Researcher: A phenylalanine ends the chain of our target, a DUF2141 domain-containing protein from Bacteroidota, and lies in a site made of loops.

The target sequence is: MKMILILLVFLFSNQLSDQDNSLEIHVIDLKNRTGQVILDVFDSELGFPMKTENAIFRRKMSIPQDGKLVFYIHGLKDGEYAFALIHDENENDKLDQNFIGIPKEGAGASNNATGFMRPPSYKDSKFIVTKPLKLTIKMLYF

The starting two-helix minibinder is: SEEERERLKEILREIMKRLNDIQEDLQRRIKENEGKDPEKVRRLKRELAIVVVAILIVYMMLMALN

The two are predicted to dock like this:
């Protein structure tokens, strides 16, 4: 009886030591409070950041009147991630761009990564999650 | 100063918006005249190329200020 209970406590403790991480994403420099901000989280470079069907997680938030927008993400396993943010001012669930691909709406990415004449790369945007993180991302407009 | 930088960025974003509107108008007019008036289409395409260069210059200025 005691040996079985000790084994169960040990197995349960191992499960707790492999618990999920939380991620706090503070979005700053929003130009206005119109529409929504969309967060797409990826766990690989496949389709990052424009193929949103490849994101493992999507969140949409209206912008609070005090302008303090924070995404709280729970349940992230240890691993490598990248994310993209768009300021979807007209609520069409996509980043509006001109015909040569320059965003007409605000955009941001993990590590505040940018690309010249292209979206930020996964390589520049990736980060490691092994503990709870608090990140600050600056929204850029063109 | 930071205030002057933010004012310049706002002016450039307003210019970008107007350039995007002009670009969209030119593309619509090219489509409307395709197969009808080859000389007008050529002129509109030249104008579009100028607007694209202007968009790229404003984009690079905004990247430098962002």
């Amino acid at each position: 009886m005691k040996m079985i209970l000790i084994l169960l406590v040990f197995l349960f403790s191992n499960q707790l030591s492999d618990q999920d991480n939380s991620l706090e994403i503070h979005v700053i420099d929003l130009k206005n409070r119109t529409g929504q901000v969309i967060l797409d989280v990826f766990d690989s470079e496949l389709g990052f950041p424009m193929k949103t069907e490849n994101a493992i997680f999507r969140r949409k938030m209206s912008i609070p009147q005090d302008g303090k927008l924070v995404f709280y993400i729970h349940g992230l396993k240890d691993g490598e991630y990248a994310f993209a943010l768009i300021h979807d001012e007209n609520e069409n669930d996509k980043l509006d761009q001109n015909f040569i691909g320059i965003p007409k709406e605000g955009a941001g990415a993990s590590n505040n990564a940018t690309g010249f004449m292209r979206p930020p790369s996964y390589k520049d945007s990736k980060f490691i999650v092994t503990k709870p993180l608090k990140l600050t991302i600056k929204m850029l407009y063109f | 100063s930071e205030e002057e930088r933010e004012r310049l960025k706002e002016i450039l974003r307003e210019i970008m918006k107007r350039l995007n509107d002009i670009q969209e108008d030119l593309q619509r007019r090219i489509k409307e005249n395709e197969g009808k008036d080859p000389e007008k289409v050529r002129r509109l395409k030249r104008e579009l190329a100028i607007v694209v260069v202007a968009i790229l210059i404003v984009y690079m200025m905004l990247m430098a200020l962002n």

Modeller: Every structure and binding outcome here is a computed prediction, and none comes from an assay.

Researcher: What does L8A do? Binder L8, in helix 1, has no steady target contact.

Modeller: The calculation is indifferent. A8 makes no lasting contact either, and the start remains the working design.

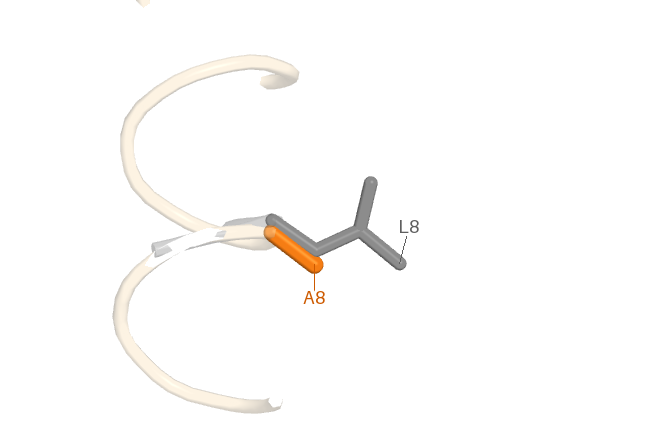
L8A, with the old side chain gray and the new orange; target residues, otherwise blue, are too distant to appear. Only one of the repeated predictions is pictured each time, with dashes for its possible hydrogen bonds; the text counts only contacts that most of the models share.

Researcher: And R13K with L62E? R13 rests against target Y141 and F142, and L62, in helix 2, also meets F142.

Modeller: That variant is strongly disfavored. It cannot be placed reliably on the target. A charge beside the F142 ring may be costly, but either mutation could be responsible.

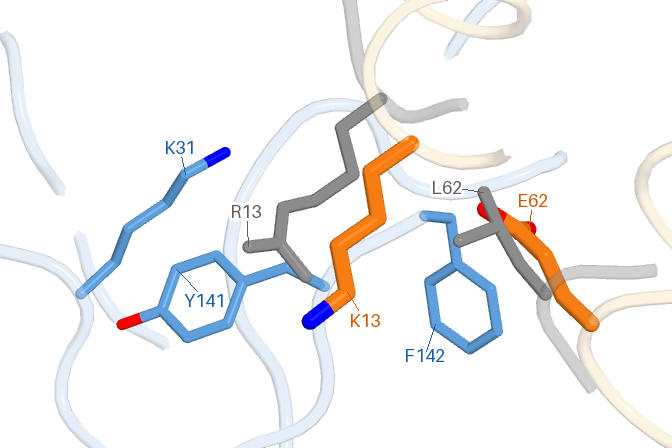
R13K and L62E with target K31, Y141 and F142.

Researcher: N20, in helix 1, hydrogen-bonds to target N98. What about N20W?

Modeller: The calculation disfavors it. No dependable pose emerges, perhaps because tryptophan gives up that bond and crowds a polar spot.

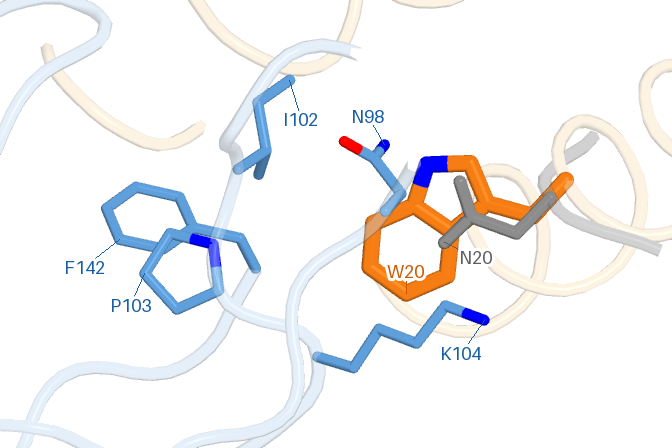
N20W with target N98, I102 and K104.

Researcher: How about Q23M with M61L? Q23, in helix 1, lies against target F99, while M61, in helix 2, has no regular partner.

Modeller: The pair is neither favored nor disfavored. M23 touches target N98 and F99, and N20 settles against N98, but R13 loses F142 and V52 loses F99. The gains and losses may cancel.

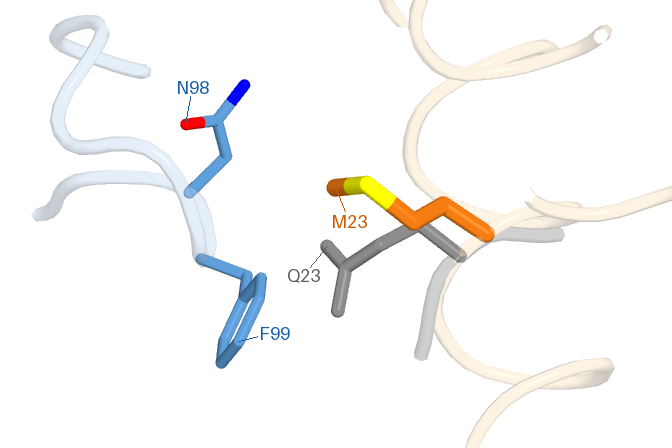
Q23M with target N98 and F99.

Researcher: What about L62W with N66V? L62 contacts target F142, and N66, at the binder's tail, contacts target L140.

Modeller: These are heavily disfavored by the calculation. The binder's placement becomes uncertain. Tryptophan may be too bulky, though this variant cannot separate the mutations.

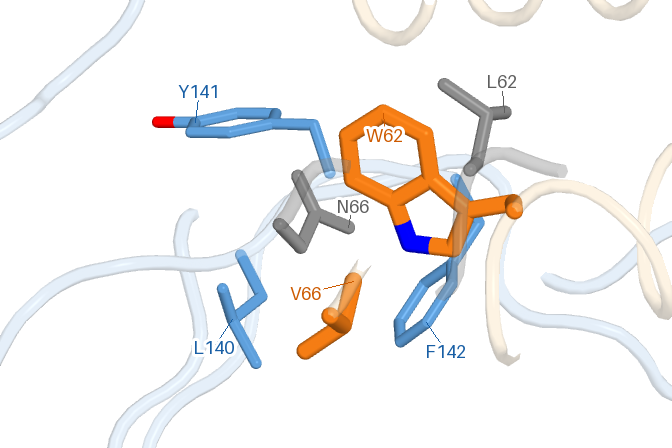
L62W and N66V with target L140, Y141 and F142.

Researcher: And Q23M alone, changing the glutamine against target F99?

Modeller: It comes out about level. Methionine keeps F99 and adds target N98, while V52 loses F99, apparently an even trade.

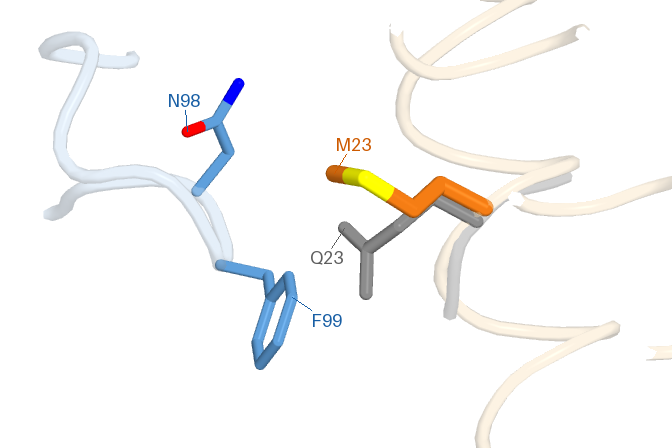
Q23M beside target N98 and F99.

Researcher: V52, in helix 2, touches target F99. How does V52I fare?

Modeller: The calculation has no preference. Isoleucine meets the same ring, so its extra carbon seems to add little. The working design is still the start.

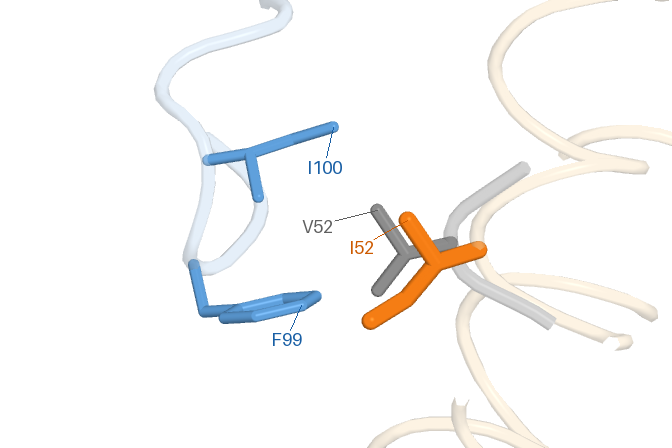
V52I with target F99 and I100.

Researcher: What about V52A with N66L, where the old residues touch target F99 and L140, respectively?

Modeller: This variant is favored by the calculation and becomes the working design. Both positions keep their partners. Binder L48 now reaches target F99, I55 reaches target I100, and R13 hydrogen-bonds to the backbone of target Y141. Alanine may let helix 2 settle closer, and leucine may suit nonpolar L140, but neither can be credited alone.

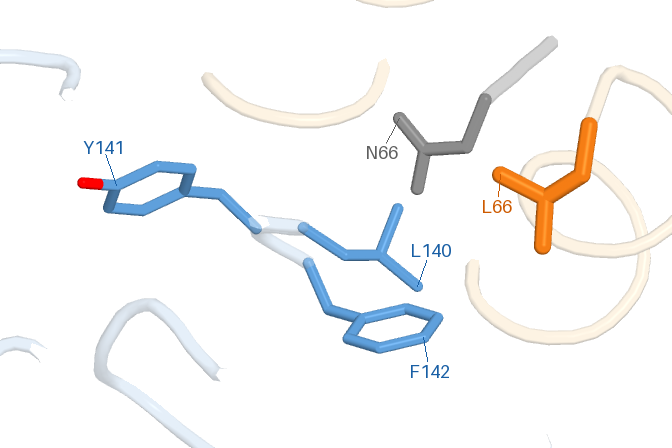
N66L with target L140, Y141 and F142.

Researcher: And Q23W with Y59F? Q23 meets target F99. Y59, in helix 2, sits among target I102, F116, M117 and F142 and hydrogen-bonds to the M117 backbone.

Modeller: The calculation disfavors them by a wide margin. W23 still touches F99, but F59 loses F116 and, lacking a hydroxyl, the hydrogen bond. Binder Q27 and L48 also lose F99, and I55 loses I100. The missing bond, the bulky tryptophan or both may unseat the helices.

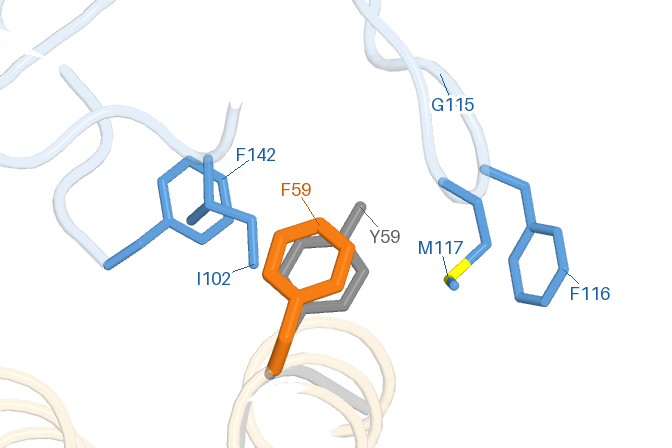
Y59F with target I102, F116, M117 and F142.

Researcher: R13 now lies against target Y141 and bonds to its backbone. What does R13Y do?

Modeller: It makes little difference and is not kept. Tyrosine contacts target K31 and Y141 without the backbone bond, so added packing may offset that loss.

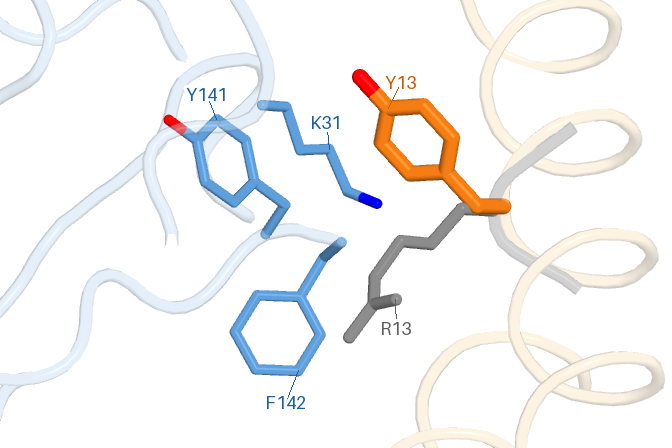
R13Y with target K31, Y141 and F142.

Researcher: How about L8A with R13Q, replacing the noncontacting leucine and that same arginine on Y141?

Modeller: The calculation favors the pair, and both join the working design. Q13 keeps the Y141 backbone bond, hydrogen-bonds to target K31 and touches F142. Since L8A was neutral earlier, R13Q probably supplies the gain: an uncharged amide should suit a neighboring lysine better than arginine does.

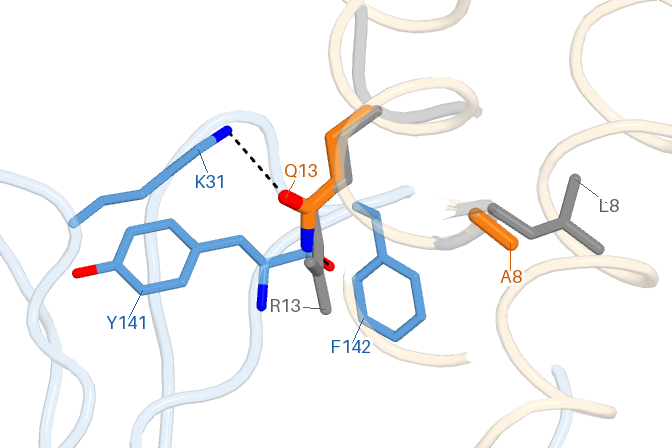
R13Q and L8A with target K31, Y141 and F142.

Researcher: E24, in helix 1, forms a salt bridge with target K104, and L48, in helix 2, leans on target F99. What about E24R with L48N?

Modeller: Together they are sharply disfavored. R24 puts a positive charge near K104, N48 only grazes F99, and A52 loses that ring. Repulsion and poorer nonpolar packing may both contribute.

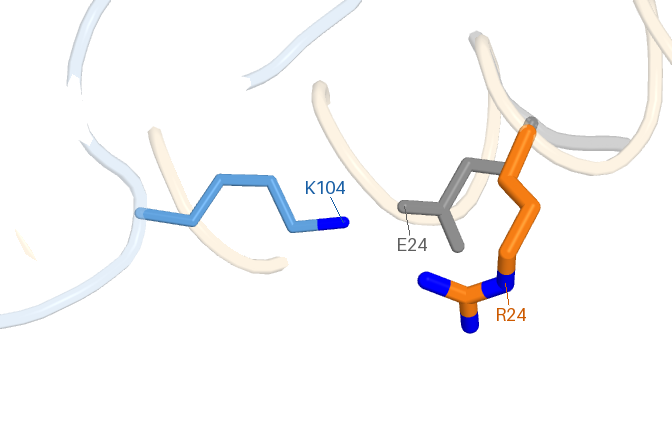
E24R with target K104.

Researcher: And N20D with I55Y? N20 bonds to target N98, and I55, in helix 2, touches target I100.

Modeller: The calculation strongly disfavors this variant. It yields no trustworthy pose from which to read contacts. Aspartate lacks the amide's hydrogen-bond donor and tyrosine adds bulk, so either could be at fault.

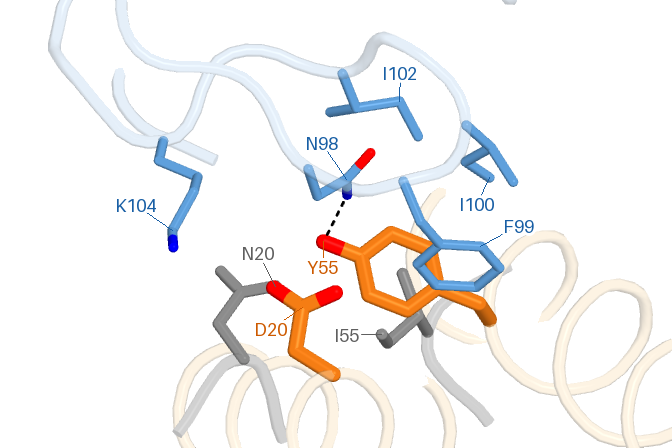
I55Y and N20D with target N98, F99 and I100.

Researcher: What about Q13R with A52V, restoring two starting residues? Q13 bonds to target K31 and the Y141 backbone and touches F142, while A52 meets F99.

Modeller: The reversal is disfavored. R13 keeps the backbone bond and contacts Y141 and F142, but brings its charge close to K31. V52 touches F99 and I100. Repulsion is a plausible cause, although valine's share is unresolved.

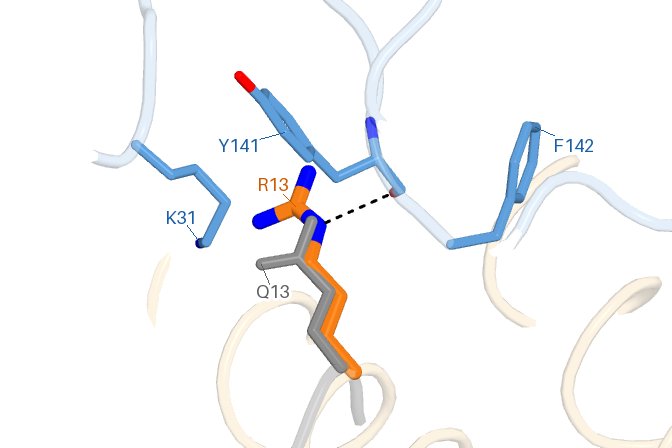
Q13R with target K31, Y141 and F142.

Researcher: How does L62W fare alone, at the leucine against target F142?

Modeller: It is strongly disfavored by the calculation. The binder has no well-defined placement, suggesting too little room for tryptophan. This mutation could explain the earlier result with N66V.

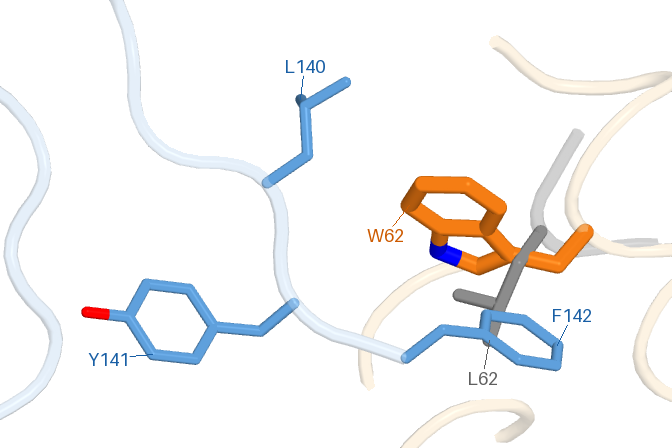
L62W with target L140, Y141 and F142.

Researcher: And L48N alone, at the leucine against target F99?

Modeller: The calculation disfavors it. N48 holds no steady contact and A52 loses F99, so a shorter, polar side chain seems to cover the ring poorly. The setback is larger when E24R is included, implying that the charge reversal has its own cost.

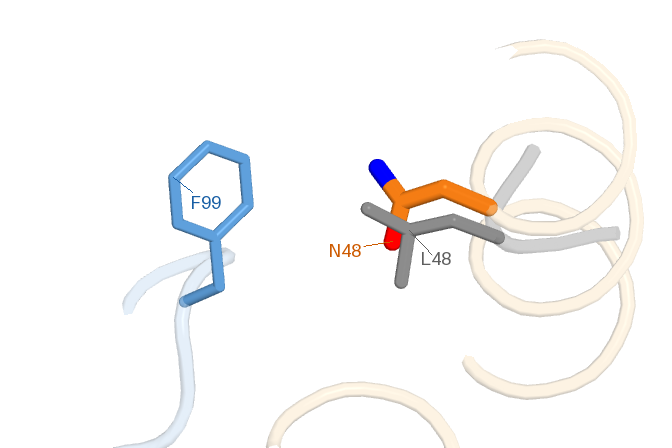
L48N with target F99.

Researcher: What about Q23G, removing the helix 1 side chain that rests on target F99?

Modeller: Glycine is favored and enters the working design. G23 hardly reaches F99, but binder V51 and I55 now contact that ring, and N20 packs against target N98. Glycine usually destabilizes a helix, yet here the freed space may let F99 nestle against helix 2. That would fit methionine bringing no gain and tryptophan appearing in a disfavored pair.

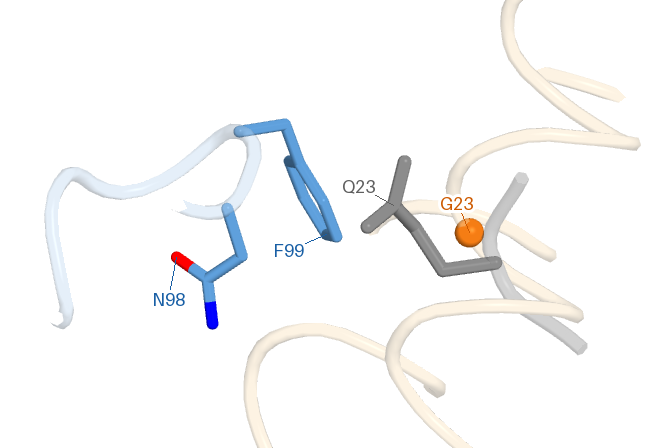
Q23G with target N98 and F99.

Researcher: Which design is best overall?

Modeller: The one carrying L8A, R13Q, Q23G, V52A and N66L. The calculation favors it greatly over the start and predicts its interface with confidence.

Its sequence is: SEEERERAKEILQEIMKRLNDIGEDLQRRIKENEGKDPEKVRRLKRELAIVAVAILIVYMMLMALL

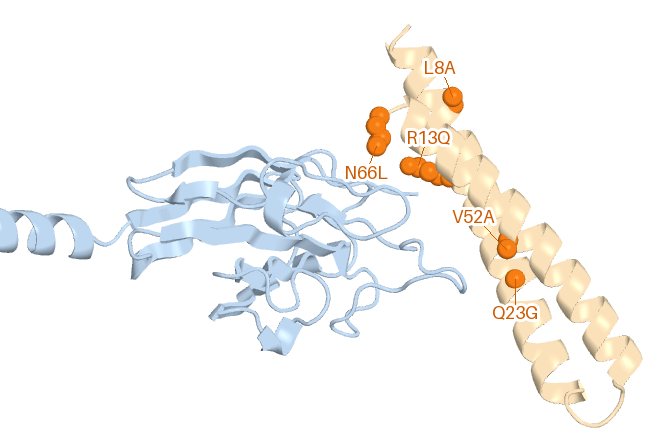
The final complex, with the target pale blue, the binder pale orange and side chains that differ from the start as orange spheres.

Researcher: What does this target want from a binder?

Modeller: The predictions favor nonpolar cover for its hydrophobic loop residues. Binder L48, V51, A52 and I55 gather around target F99 alongside Q27, with room left at position 23. I55 and L56 cover target I100; M16, L62 and M63 meet target F142; M60 meets F116; and L66 meets L140. Binder Y59 spans target I102, F116, M117 and F142 while hydrogen-bonding to the backbones of G115 and M117. Several of these roles rest on modelled contacts alone, and Y59 is never changed by itself.

Around that core, the predictions favor matched polar partners: neutral Q13 bonding to the target Y141 backbone near K31, the small amide N20 at target N98, and acidic E24 opposite target K104. They argue against tryptophan at binder position 20 or 62 and asparagine at 48. With less certainty, because the evidence comes from paired mutations, they also favor keeping the hydroxyl at 59 and avoiding positive charge at 13 or 24, negative charge at 20 or 62, and large rings at 23 or 55.